A glutamate on one of the target's helices sat at the centre of this site, where the starting antibody's CDR-H2 loop wrapped it in hydrogen bonds. The target was a RidA family protein from Pseudomonadota, and the binder was an Fv, with VH and VL each numbered sequentially. All structures and binding outcomes here were computed, with no experiment behind them.

Target sequence: MSIERLAGGARGRSRATIHDGRVYTVATAPDTNQNLAGQTAQTLAALDRNLADAGTDKSRILAATVYIVDIGEKDEMDAVWCEWIGPAKNWPQRACVCTGLAGDTLVEITLVAALPD

Starting Fv: VH: EVQLVESGGALVQPGRSLRLSCAASGFTDDGYISHWVRQAPGKGLEWVSGISILGYIKGYADSVKGRFTISRDNAKNSLYLQVNSLRAEDTALYYCVKQDLPFRRRGRLLPYEGYWGQGTLVTVSS VL: DIVMTQFPLSLPVTPGEPASISCRSSQSLLDSKGNTLLDWYLQKPGQSPQLLIYLVSNRASGVPDRFSGSGSGTDFTLKISRVEAEDVGVYYCMQSLEGLTFGQGTRLEIK

Predicted starting complex, target first:
Amino acid sequence: MSIERLAGGARGRSRATIHDGRVYTVATAPDTNQNLAGQTAQTLAALDRNLADAGTDKSRILAATVYIVDIGEKDEMDAVWCEWIGPAKNWPQRACVCTGLAGDTLVEITLVAALPD
Amino acid sequence: EVQLVESGGALVQPGRSLRLSCAASGFTDDGYISHWVRQAPGKGLEWVSGISILGYIKGYADSVKGRFTISRDNAKNSLYLQVNSLRAEDTALYYCVKQDLPFRRRGRLLPYEGYWGQGTLVTVSS
Amino acid sequence: DIVMTQFPLSLPVTPGEPASISCRSSQSLLDSKGNTLLDWYLQKPGQSPQLLIYLVSNRASGVPDRFSGSGSGTDFTLKISRVEAEDVGVYYCMQSLEGLTFGQGTRLEIK
């Protein structure tokens, strides 16, 4: 089975990869002049686009990892995430961890989703 | 400078409709729960409607349910209120409000900004 | 629905004297994270409401330290230690736990 790659704007990495019925993707906010809630909203919108371009959607997410620069702000990210992910039938396995991120990026989210059968 | 600018208020007859808009200028962030709050001449402040950060959850005061619709377009940093079937008691100055939330950074409470616009006047008169 | 009740509704004050405004909510304003979602606004004549105090006791940027807020549960107080002419206007308490609900307003006037 071949690996499909969706091109992104960054050198050395793909916006998404697809293999064996699974989509692997990641996003950050394109506009980092926003607070954590705003950057989270942009990140999730980018993930929506990446999932749609790969032929799936957020209802089929299996796992996600949320990276934030300040764990004390987790509730701000979670307010936006919980609104976005919706009902419990759509909830993925998720971790949220604190780490340094490049520049003014406050949040980065990586996820794995299933393609429709 | 950060500003909220409302528009769309007018003098109209009962039963008519208007679309109120709120544009954020100087805003680099629209991660706020947003509201419309109105004030009738000489009266206090009355909450009209609110909308969640992504726009999925909307609330309305009982006095406007079924007649008013709130919406937002985050790409345009804009908030809207469609006001239908207007009545004399809807006469008011309509404010756009961004709700601060008690978010913290490194354990420290972030300062509230208190963003309110200048208001747009809706007058409903025969 | 959360009802916010202010008292007094009219407050004439001599310049230089203290002022105190009370606000009572019909239920606790405590959120699940331990924050009490009670703010105070001043609307000066002809102006939009301006934030004075947030989360019971925190002064907004640019607000003089003669303004202070206190309270817990359902009972809250805004105090002005020495009233100045620029403090004239209508003061509102506001809850933000469920929608926004305002007190009736307290009109502060210089006598």

Each candidate was built on the baseline, the best design up to that point, and compared with it. Binder residues are marked VH or VL.

The first candidate was VH S52->N/Y56->W/F103->N. VH S52 had hydrogen-bonded to target E83, VH Y56 had bonded to target K58 and E83 while resting on W84, and VH F103 had leaned on target E76. The model suggested that these changes left affinity lower than before. No reliable pose emerged, though larger side chains at VH 52 and 56 may have crowded the glutamate.

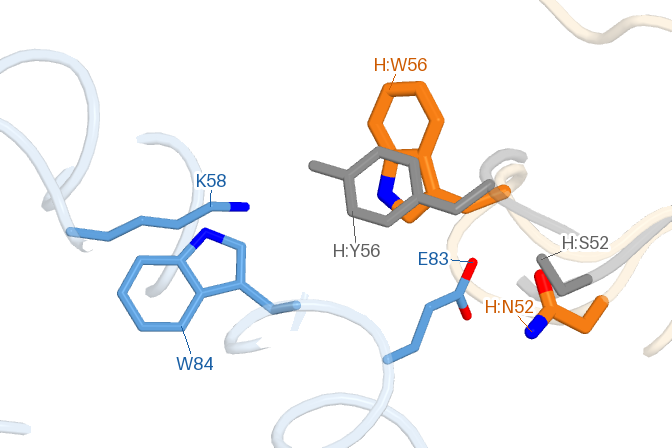
VH Y56->W/S52->N overlaid on the baseline pose near target K58, E83 and W84, with old side chains gray, new ones orange and target residues blue. The close-ups each come from a single predicted structure, whose polar contacts are dashed; the text counts only contacts that most of the models share.

VH L54->K/Y56->D/F103->H altered two of the same positions and the leucine that lay against target A41, V80, E83 and W84. This variant was predicted to lose affinity, and the model could not place it with confidence. Putting charges on a largely nonpolar patch, including an acid beside target E83, was a plausible cause.

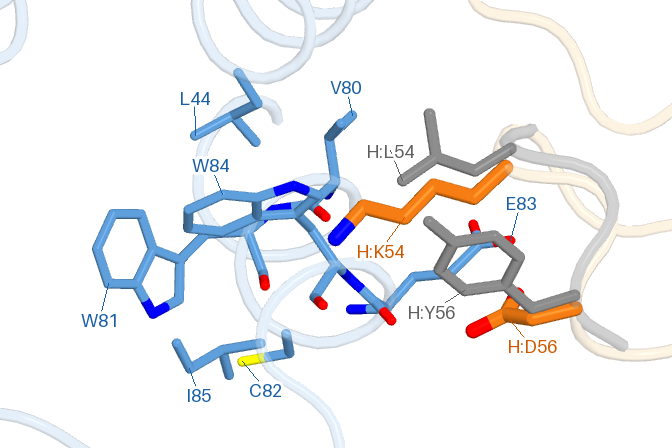
VH L54->K/Y56->D overlaid on the baseline pose near target V80, E83 and W84.

Next came VH T28->G/F103->N/R105->F. VH T28 had hydrogen-bonded to target N33 and Q34, VH F103 had touched target E76, and VH R105 had formed a salt bridge with target E73. With these changes, engagement was likely to be impaired. The pose was uncertain, and the cost could not be divided among them.

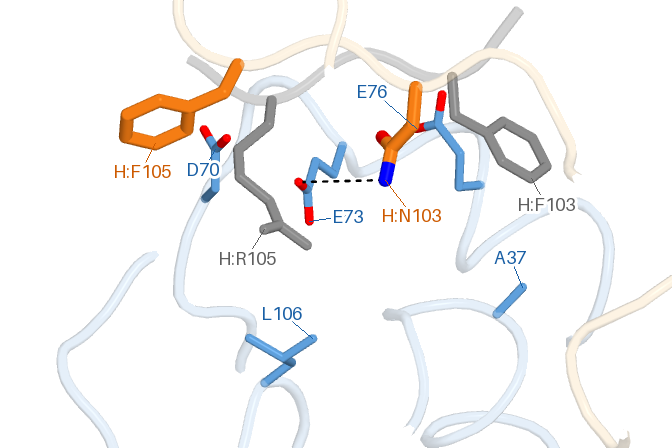
VH F103->N/R105->F with target D70, E73 and E76.

VH L54->Y put an aromatic ring in place of the leucine nestled among target A41, V80, E83 and W84. Modelled binding strength seemed lower than the baseline's, and no dependable pose was found. Since this change stood alone, it suggested that the hollow between the target's helices was a poor fit for a long, flat side chain.

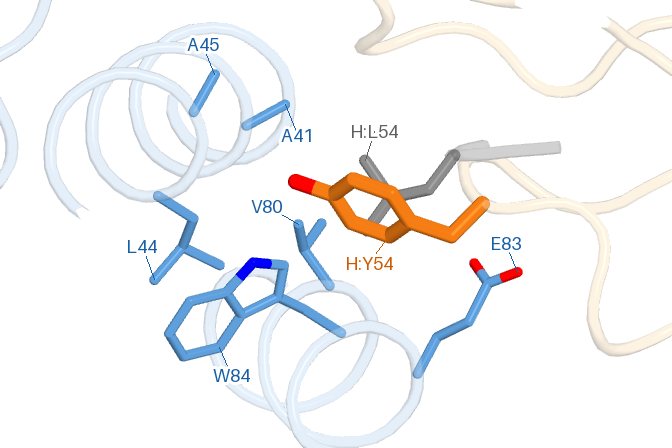
VH L54->Y with target A41, V80, E83 and W84.

VH S52->I/Y56->F/R106->K removed the hydroxyls that had bonded to target E83 and K58, and replaced an arginine whose backbone bonded to target D70. The model put affinity lower than before and settled on no clear pose. Isoleucine and phenylalanine side chains cannot donate hydrogen bonds, which may have mattered at this polar spot.

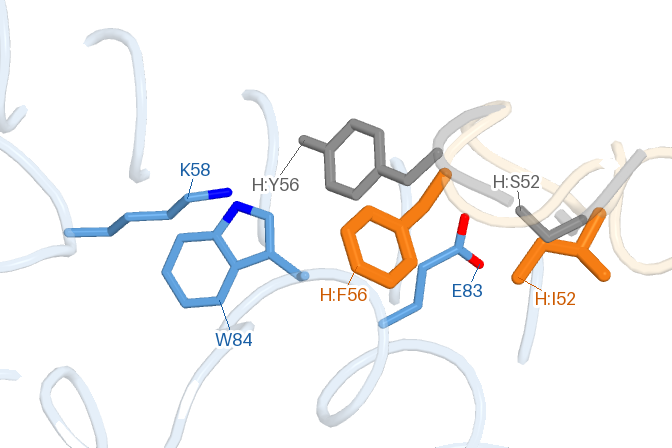
VH Y56->F/S52->I overlaid on the baseline pose near target K58, E83 and W84.

VH G55->Y added a side chain where the glycine backbone had hydrogen-bonded to target E83. The variant was expected to lose affinity, and its placement was unresolved. Glycine can adopt backbone angles that strain other residues, so the turn may have needed it to aim its backbone at the glutamate.

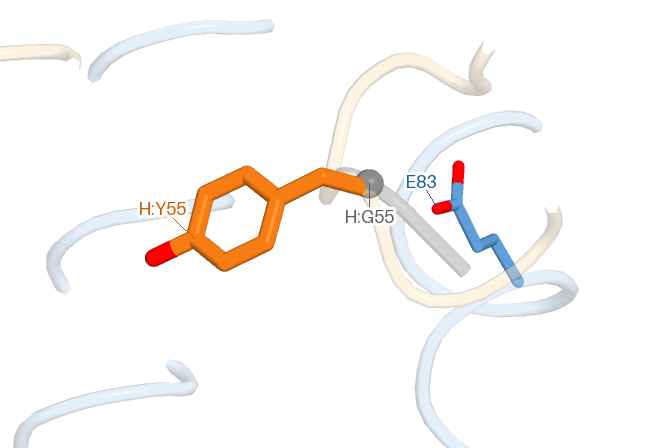
VH G55->Y with target E83.

In VH D29->R/F103->M/R106->L, the outgoing residues had bonded to target N35, rested on target E76 and made a backbone bond to target D70, respectively. Engagement was predicted to be impaired. With no trustworthy pose, there were no contacts to show whether the charge reversal in CDR-H1 or the CDR-H3 changes were responsible.

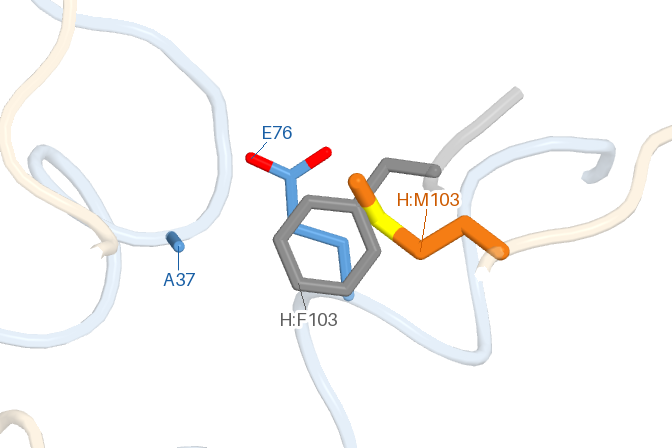
VH F103->M with target A37 and E76.

VH Y32->F/R105->Y/R106->S replaced a tyrosine with no steady target contact and the arginines that had met target E73 and D70. Computed binding strength seemed higher, and this candidate became the baseline. VH Y105 hydrogen-bonded to target D70 and lay across D70, G72 and E73, while VH S106 paired backbone to backbone with target G72. The backbone of VH R104 gained a bond to target D75, although VH L54 slipped off target A41 in this model. VH F32 made no steady contact either. A ring lying over the exposed glycine may have suited this acidic loop better than a flexible salt bridge, but no change was tested alone.

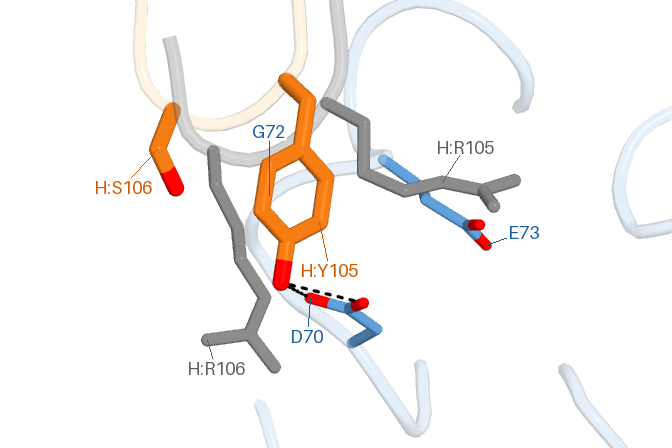
VH R105->Y/R106->S with target D70, G72 and E73, the earlier binder overlaid on the new pose.

VH T28->Y changed a threonine that now touched only target Q34. The model suggested higher affinity than before, and the change was carried forward. The tyrosine rested on both Q34 and N35 of the target, so its longer reach over this polar loop probably accounted for the gain.

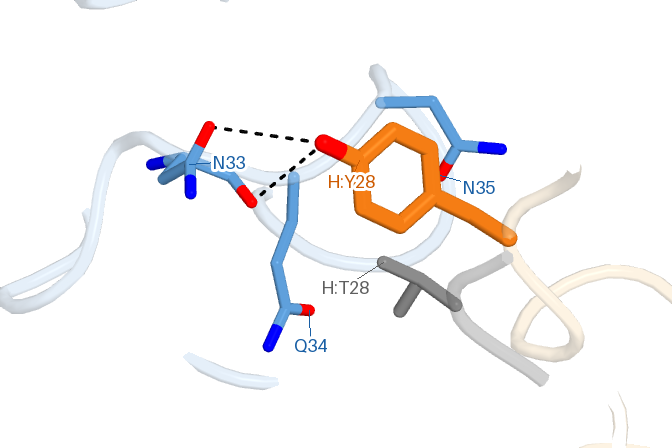
VH T28->Y with target N33, Q34 and N35.

VH Y28->L/L54->K/Y56->D exchanged that tyrosine along with the CDR-H2 residues covering target E83 and W84, of which the leucine also reached V80 and, once again, A41. The variant was predicted to lose a great deal of affinity and had no credible pose. The same charged pair had appeared in an earlier unfavorable candidate, which made it the likelier cause, though the leucine at VH 28 could have contributed.

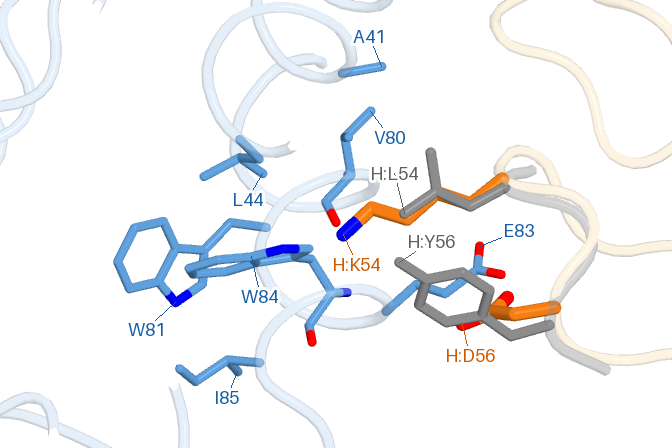
VH L54->K/Y56->D overlaid on the baseline pose near target A41, V80, E83 and W84.

Before VH D30->Y/F103->I/Y105->N, VH D30 lay against target A37 and G38, VH F103 spanned target D75, E76 and A79, and VH Y105 covered the target's D70 loop. With these changes, modelled engagement was severely impaired. VH Y30 touched target Q34 and G38, VH I103 kept only target E76, and VH N105 kept only target G72. VH R104 lost its bond to target D75, and VH I53 shifted from target A79 to V80. Shrinking both CDR-H3 rings probably left too little surface against the target.

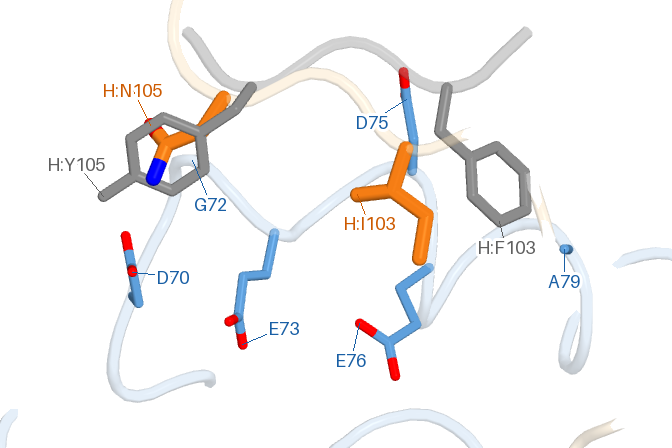
VH F103->I/Y105->N with target D70, G72, E73, D75, E76 and A79.

The following candidate joined VH Y28->H/Y56->D with VL K33->T. The tyrosines had rested on target Q34 and N35 and on target E83 and W84, while VL K33 only grazed target D75. Predicted binding strength seemed far below the baseline's, with no well-defined pose. Every candidate carrying VH D56 had fared poorly, consistent with repulsion from target E83, although that change was never isolated.

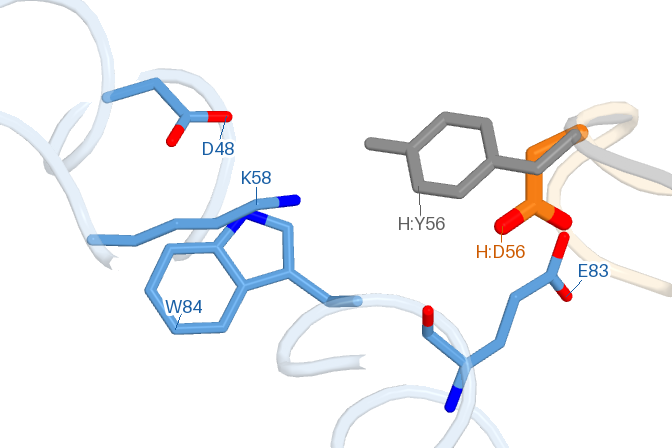
VH Y56->D overlaid on the baseline pose near target D48, K58, E83 and W84.

VH Y28->K/G31->A came with VL L37->Y. VH Y28 had covered target Q34 and N35, VH G31 had just brushed target A37, and VL L37 had no steady target contact. The model put affinity much higher than before, making this the new baseline. VH K28 kept contact with target N35, and the methyl of VH A31 settled against target A37, while VH I53 left target A79. VL Y37 made no steady contact. The methyl may have filled a small gap and the VL tyrosine may have steadied the neighboring loops, but the contacts did not explain so large a gain.

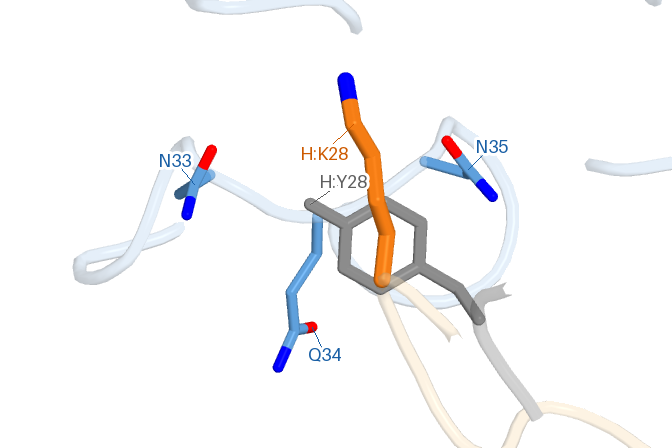
VH Y28->K with target N33, Q34 and N35.

VH L54->M swapped one nonpolar side chain for another against target A41, V80, E83 and W84. This variant was predicted to lose much of the baseline's affinity. Methionine touched the same residues and kept the backbone bond to target E83, and the only loss was VH A31's contact with target A37. That hardly explained the drop, though together with the tyrosine result it suggested that leucine's compact, branched shape mattered.

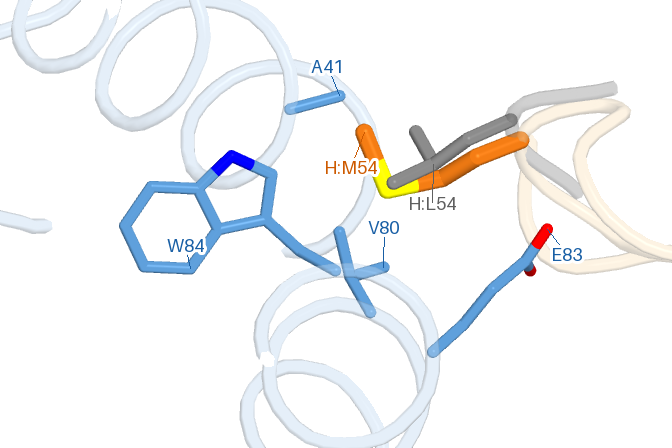
VH L54->M with target A41, V80, E83 and W84.

The best design overall carried VH T28->K/G31->A/Y32->F/R105->Y/R106->S and VL L37->Y. It was predicted to bind far better than the starting Fv, with a confidently modelled interface.

Final Fv: VH: EVQLVESGGALVQPGRSLRLSCAASGFKDDAFISHWVRQAPGKGLEWVSGISILGYIKGYADSVKGRFTISRDNAKNSLYLQVNSLRAEDTALYYCVKQDLPFRYSGRLLPYEGYWGQGTLVTVSS VL: DIVMTQFPLSLPVTPGEPASISCRSSQSLLDSKGNTYLDWYLQKPGQSPQLLIYLVSNRASGVPDRFSGSGSGTDFTLKISRVEAEDVGVYYCMQSLEGLTFGQGTRLEIK

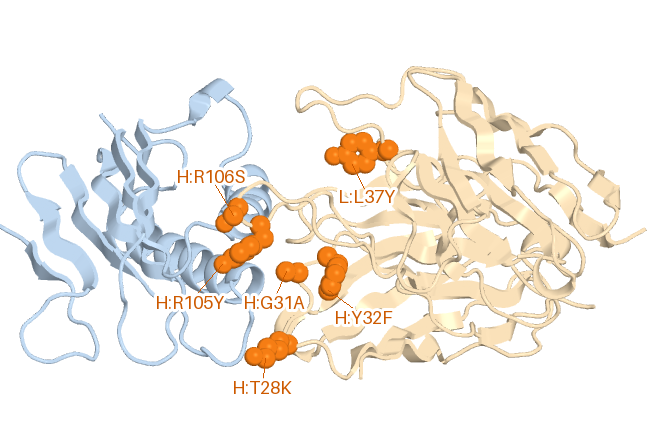
The final complex, with the target pale blue, the binder pale orange and side chains that differ from the start shown as orange spheres.

The predictions favored keeping CDR-H2 closed around target E83, using the hydroxyl of VH S52 and the backbone of VH 53 to 56. Leucine at VH 54 and glycine at VH 55 had the most direct support, since each single replacement there lowered predicted affinity. Tyrosine at VH 56 covered target W84.

In CDR-H3, the favored design had rings at VH 103 and 105, lying over the target's D75 to A79 stretch and its D70 loop, with backbone bonds from VH R104 and S106. A salt bridge to target E73 was dispensable. In CDR-H1, the predictions favored a side chain at VH 28 that reached target N35, as tyrosine and lysine did, with VH D29 bonding to the target backbone and a small VH A31 against target A37. They argued against reshaping VH 54 or adding bulk at VH 55 and, on the weaker evidence of combined changes, against placing charges at VH 54 and 56 or shrinking the CDR-H3 rings.